Changes to a minibinder against a GP-PDE domain-containing protein

The target is a GP-PDE domain-containing protein.

Target sequence: MWEADRQMRKFLNVAHRGASSYAPENTFAAYDKALAMGVNQVELDVHLTRDGHIVVIHDDTVDRTTNANGRVADLKLEELRALDAGNWFGAEYKGESIRSLGETLEHYKGRLHFHIEIKQREIAGGLARRTIDMVRGYGLTDSVTITSFNKAWLEEAAAYDSELPKGWLVPMGNVPWDDSIIEQSKELGLAQICPRANLTTPELVKKIHAEGFVVRCHGLYTEDLMRHAVDVGADGATVNFPDKMAEYLRAKGVSQA

Starting binder sequence: MKLELPEKEMEFPIPAFGEGIDDAVDTFVSRMRHQGFEATKEEFSYYIDEETGEIIYHATMHFRKGNERATAEIVKAEDSDEATVRLKIEEE

Nothing here is measured in a binding experiment, and every structure and effect described comes from computational prediction.

Against the running best, which for now is the starting design, the K88T variant ties on predicted affinity. Binder position 88 lies in the fifth strand, and neither the long, positive lysine nor the short, neutral threonine makes lasting contact with the target. The salt bridge between binder Asp23 and target Lys119 drops out of the model at no evident cost. The starting design stays in place.

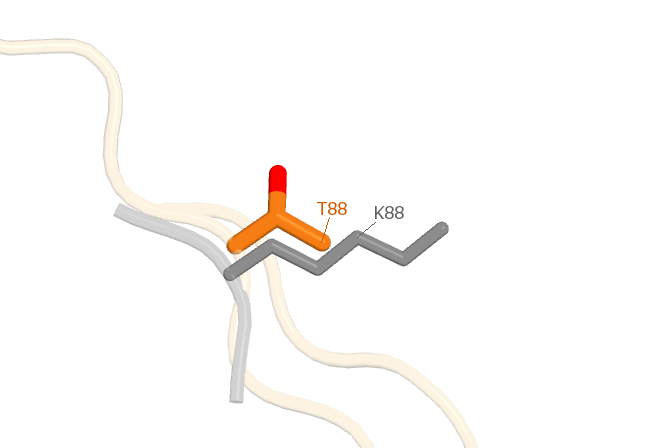
K88T, with the old side chain in gray and the new one in orange; target residues are blue in the close-ups, but none is near enough to appear here. In every panel, a dashed line is a polar contact in that particular model; some don't hold up in repeat predictions, and the text doesn't count them.

Carrying A59V, the binder forms a predicted interaction with the target that is far stronger than that of the running best. Ala59, in the third strand, has no stable contact with the target, whereas valine just reaches Met172 in a target loop. Binder Phe44 and Tyr57 already lie against this methionine in the starting design, so the extra methyl groups may help fill out a hydrophobic patch around it. Binder Ser30 also gains a hydrogen bond to target Arg64. The direct contact is light for so large an effect, and the valine may also act by adjusting how the binder sits. A59V is carried forward.

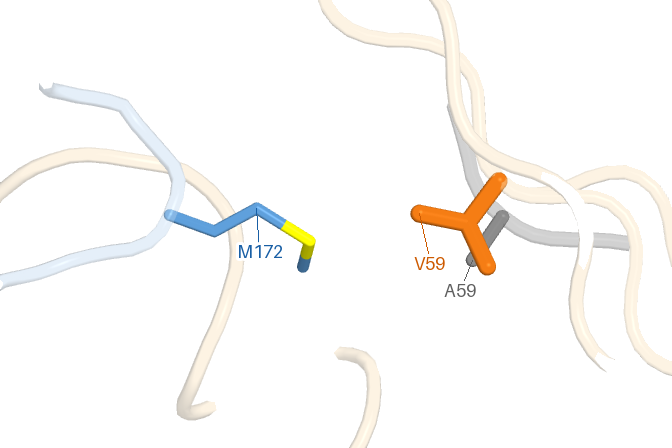
A59V, shown with target Met172.

With the running best as the baseline, E43D keeps predicted affinity at about the same level. The change shortens an acidic side chain in the binder's second strand. Its neighbors Glu42 and Phe44 belong to the interface, but side chains alternate direction along a strand, and position 43 does not engage the target in either form. A new hydrogen bond from binder Glu19 to target Asn174 brings no clear benefit. The change is not kept.

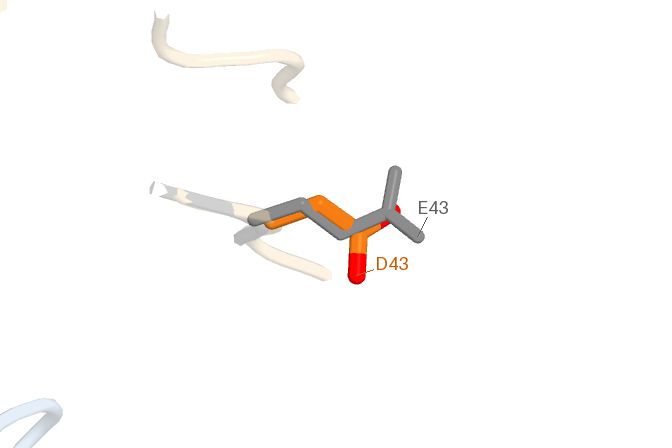
E43D, with no target residue close enough to draw.

What is modeled next is P13V, and it appears to leave binding to the target unaffected. Valine restores a backbone NH and generally suits a strand better than proline does. However, this position in the binder's first strand holds no regular contact with the target before or after, which probably explains the tie. Pro13 stays.

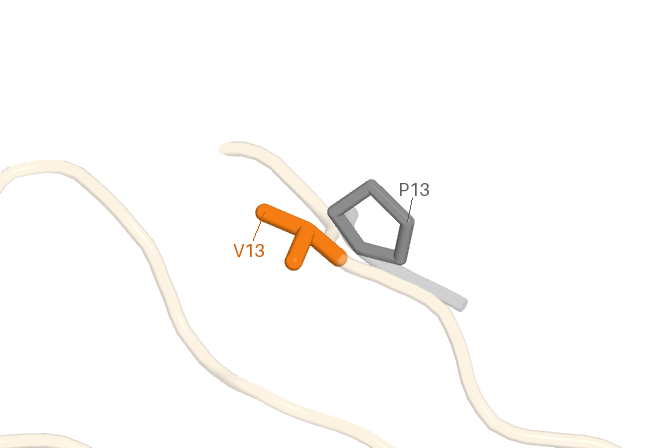
P13V, with no target residue within drawing range.

The R31Q variant is expected to show binding on par with the running best. Arg31, on the binder's first helix, only grazes target Arg64, and glutamine does the same. Removing a positive charge near another arginine might relieve repulsion, but the contact seems too marginal for that to matter. Arg31 is retained.

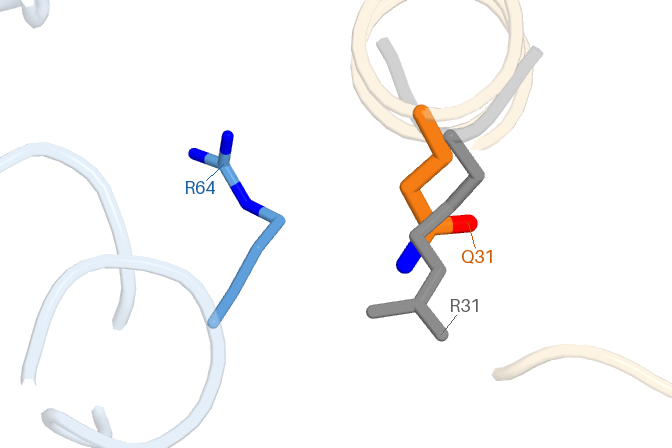
R31Q, shown with target Arg64.

In the model, the V25Y variant looks like a much worse binder than the running best. Val25, in the first helix, rests against target Tyr221. Tyrosine keeps that contact and extends to target Met172 and Arg196. Binder Asp23 and Thr27 also come to lie against target His58 and Arg64, respectively, but the hydrogen bond from Ser30 to Arg64 is lost. A plausible reading is that the large ring crowds an area already served by binder Asp22 and shifts the helix. Touching more of the target need not mean fitting it better. Val25 stays.

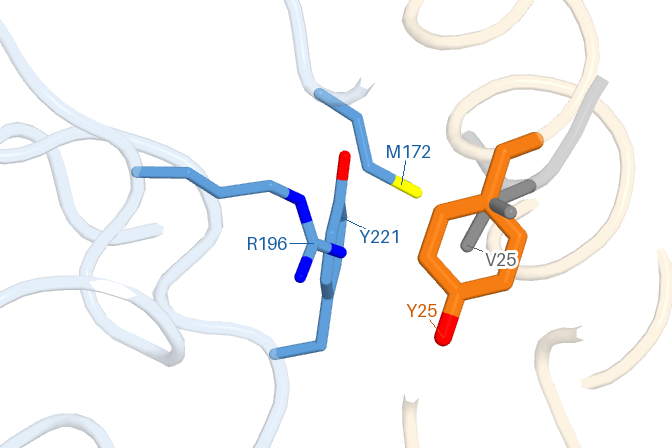
V25Y, shown with target Met172, Arg196 and Tyr221.

Against the running best, the S30T variant loses on predicted affinity. Ser30, further along the same helix, hydrogen-bonds to target Arg64. Threonine also has a hydroxyl, yet it gives up that bond and leans on target Trp88. Its extra methyl group may turn the hydroxyl away from the arginine, and its branching is less comfortable in a helix. Binder Asp22 gains hydrogen bonds to target His218 and, through the backbone, Tyr221, while Asp23 gains one to His58, but these do not make up the difference. Ser30 is retained.

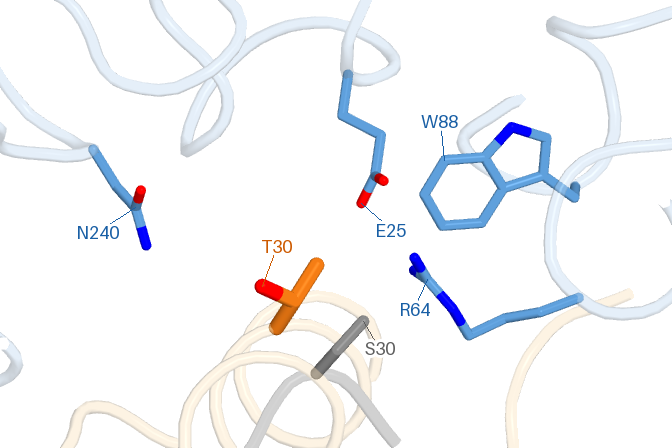
S30T, shown with target Glu25, Arg64, Trp88 and Asn240.

Carrying K88T, now on top of A59V, the binder forms a modeled interaction that matches that of the running best. As before, neither side chain at binder position 88 engages the target. The same result on both backgrounds suggests that this lysine has little to do with recognition. The change is again left out.

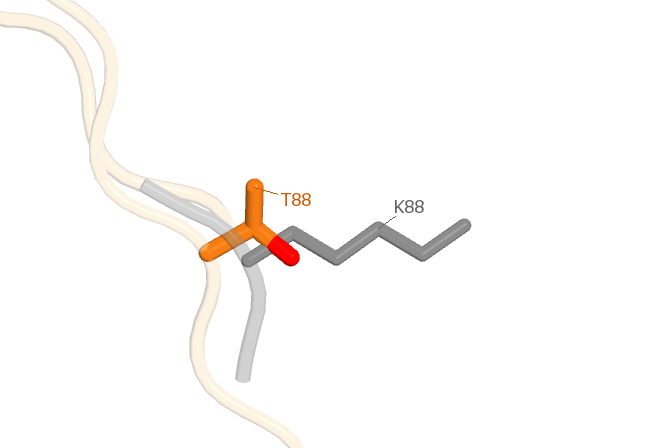
K88T, with no target residue nearby to draw.

With the running best as the baseline, D22E lowers predicted affinity for the target. Asp22, early in the binder's first helix, nestles against target Phe149, Pro171 and Met172, hydrogen-bonds to the Met172 backbone and forms a salt bridge with Arg196. Glutamate keeps the salt bridge and the Phe149 contact, lies against Arg196 and His218, and hydrogen-bonds to Tyr221. However, it lets go of Pro171 and Met172, including the backbone bond, and binder Ser30 loses its bond to target Arg64. Since the charge is unchanged, length is the likely cause: the extra methylene seems to carry the carboxylate past the spot where it can serve both the loop backbone and the arginine. Asp22 stays.

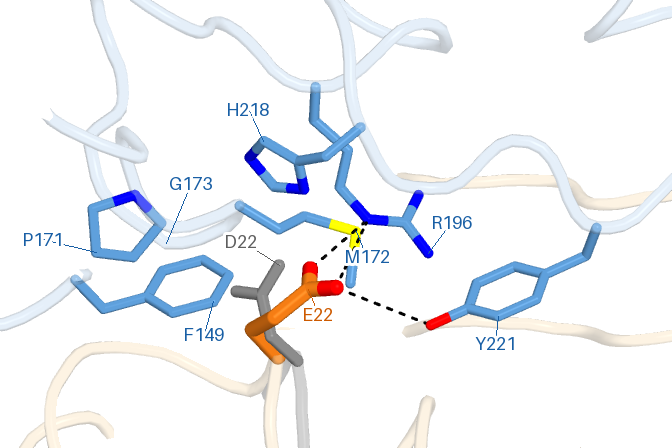
D22E, shown with target Phe149, Pro171, Met172, Gly173, Arg196, His218 and Tyr221.

The change modeled in this case is K76H, and it appears to enhance binding to the target. Position 76 is in the binder's fourth strand, and neither lysine nor histidine there makes a persistent contact with the target. The visible difference is at binder Glu19, which moves from target Pro171 to Phe149. An indirect effect on the binder's shape or charge is possible, but the contacts do not explain the gain. K76H joins A59V in the running best.

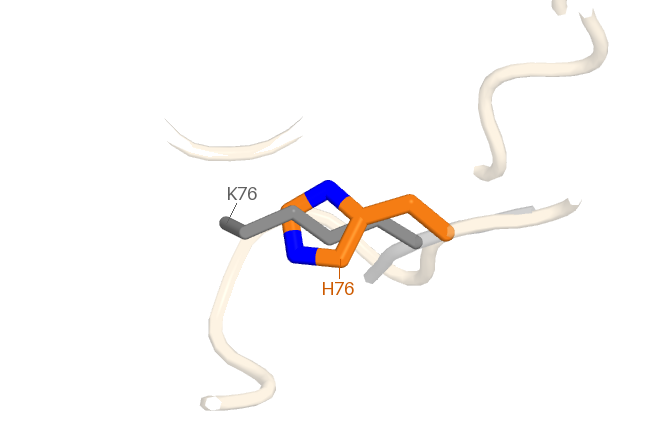
K76H, with no target residue close enough to be shown.

The R33E variant will presumably bind about as well as the running best, according to the prediction. Arg33, late in the binder's first helix, lies against target Ser21 and hydrogen-bonds to its backbone. Glutamate loses this hold and only brushes target Tyr221 and Asn240, while binder Asp26 stops leaning on Tyr221. That a charge reversal is tolerated suggests the Ser21 contact contributes little. The change is not adopted.

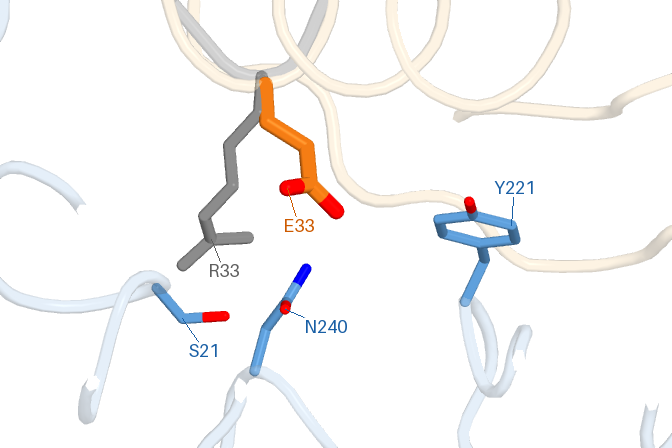
R33E, shown with target Ser21, Tyr221 and Asn240.

The R33V variant looks, in the model, like neither a better nor a worse binder than the running best. The short hydrophobic side chain leaves target Ser21 and finds no other partner, and binder Asp26 again loses its packing against target Tyr221. Positive, negative and nonpolar residues all fare alike at position 33, so the arginine's hydrogen bond appears dispensable. Arg33 remains.

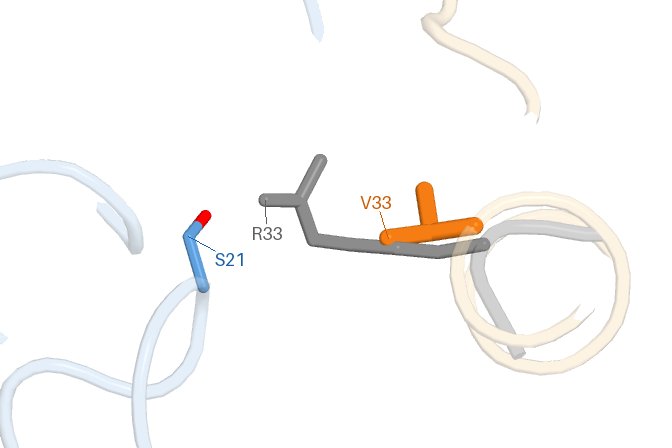
R33V, shown with target Ser21.

Against the running best, the E19D variant ties on computed affinity. Glu19, in the loop before the binder's first helix, forms a salt bridge with target Lys119 and rests on Phe149. Aspartate preserves both but brings its negative charge close to target Glu117. Binder Asp22 and Thr27 gain contacts with target Phe149 and Arg64, respectively. These shifts may cancel, or each may be minor. Glu19 stays.

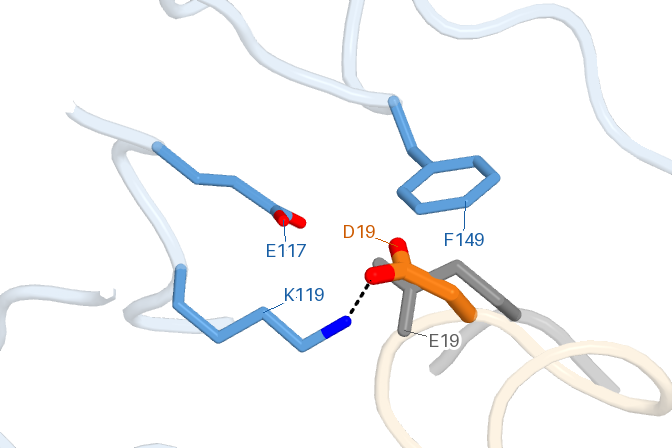
E19D, shown with target Glu117, Lys119 and Phe149.

Carrying K41L, the binder forms a predicted interaction as strong as that of the running best. Lys41, in the second strand, skims target Thr222, and leucine gets no more purchase. A hydrophobic side chain probably has too little surface to bury here to be useful. The change is not kept.

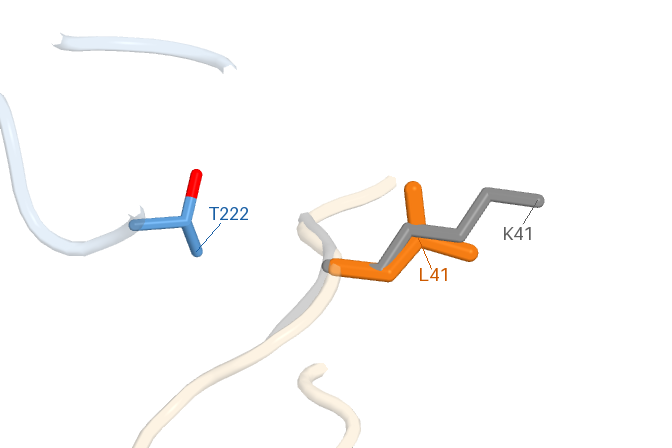
K41L, shown with target Thr222.

With the running best as the baseline, E19L leaves predicted affinity essentially unchanged. Leucine cannot form the salt bridge with target Lys119, but it still lies against Phe149, a natural partner for a nonpolar side chain. Binder Asp26 loses its packing against target Tyr221. Glutamate, aspartate and leucine all touch Phe149 and perform alike, which suggests that the charge at position 19 is optional. Glu19 is retained.

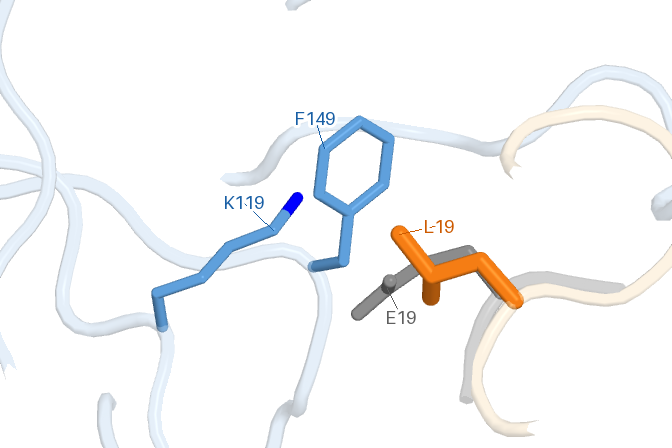
E19L, shown with target Lys119 and Phe149.

The overall best design is A59V/K76H. It is predicted to bind far better than the starting design, and its interface is modeled with confidence.

Final binder sequence: MKLELPEKEMEFPIPAFGEGIDDAVDTFVSRMRHQGFEATKEEFSYYIDEETGEIIYHVTMHFRKGNERATAEIVHAEDSDEATVRLKIEEE

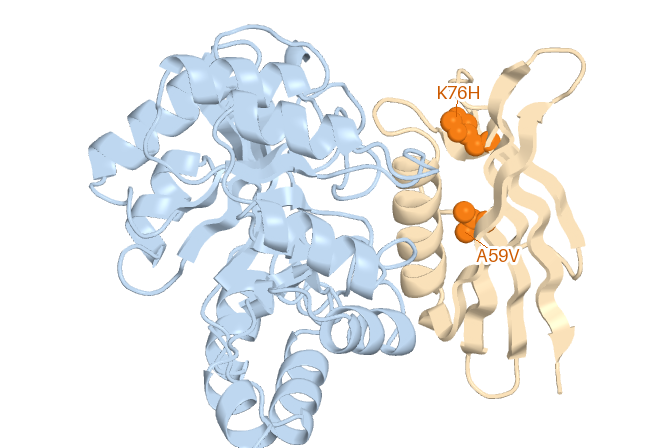
The whole final complex, with the target in pale blue, the binder in pale orange and the side chains that differ from the start as orange spheres.

The predictions favor a binder that fits its first helix and adjoining strands closely against the target's loops. Target Met172 is best met with hydrophobic side chains: binder Ile21, Phe44 and Val59 gather around it, and valine is strongly preferred to alanine at 59. On the helix, the models favor a short acid at 22 to join the Met172 backbone and Arg196, a compact nonpolar residue at 25 against Tyr221, and serine at 30 for Arg64. That serine's hydrogen bond appears with the largest gain and is missing from every variant that loses, although it may be a sign of good seating as much as a cause. Histidine is favored over lysine at 76, for reasons that remain unclear.

The final model also pairs binder Asp23, Asp26 and Glu42 with target Lys119, Arg17 and Arg196, respectively, suggesting that acids suit this basic surface, though none of these positions is varied. Binder positions 13, 19, 31, 33, 41, 43 and 88 tolerate the changes tried without predicted gain. What the predictions advise against is added size where the helix already fits, whether a ring at 25, a methylene at 22 or a methyl at 30, even when it brings new contacts.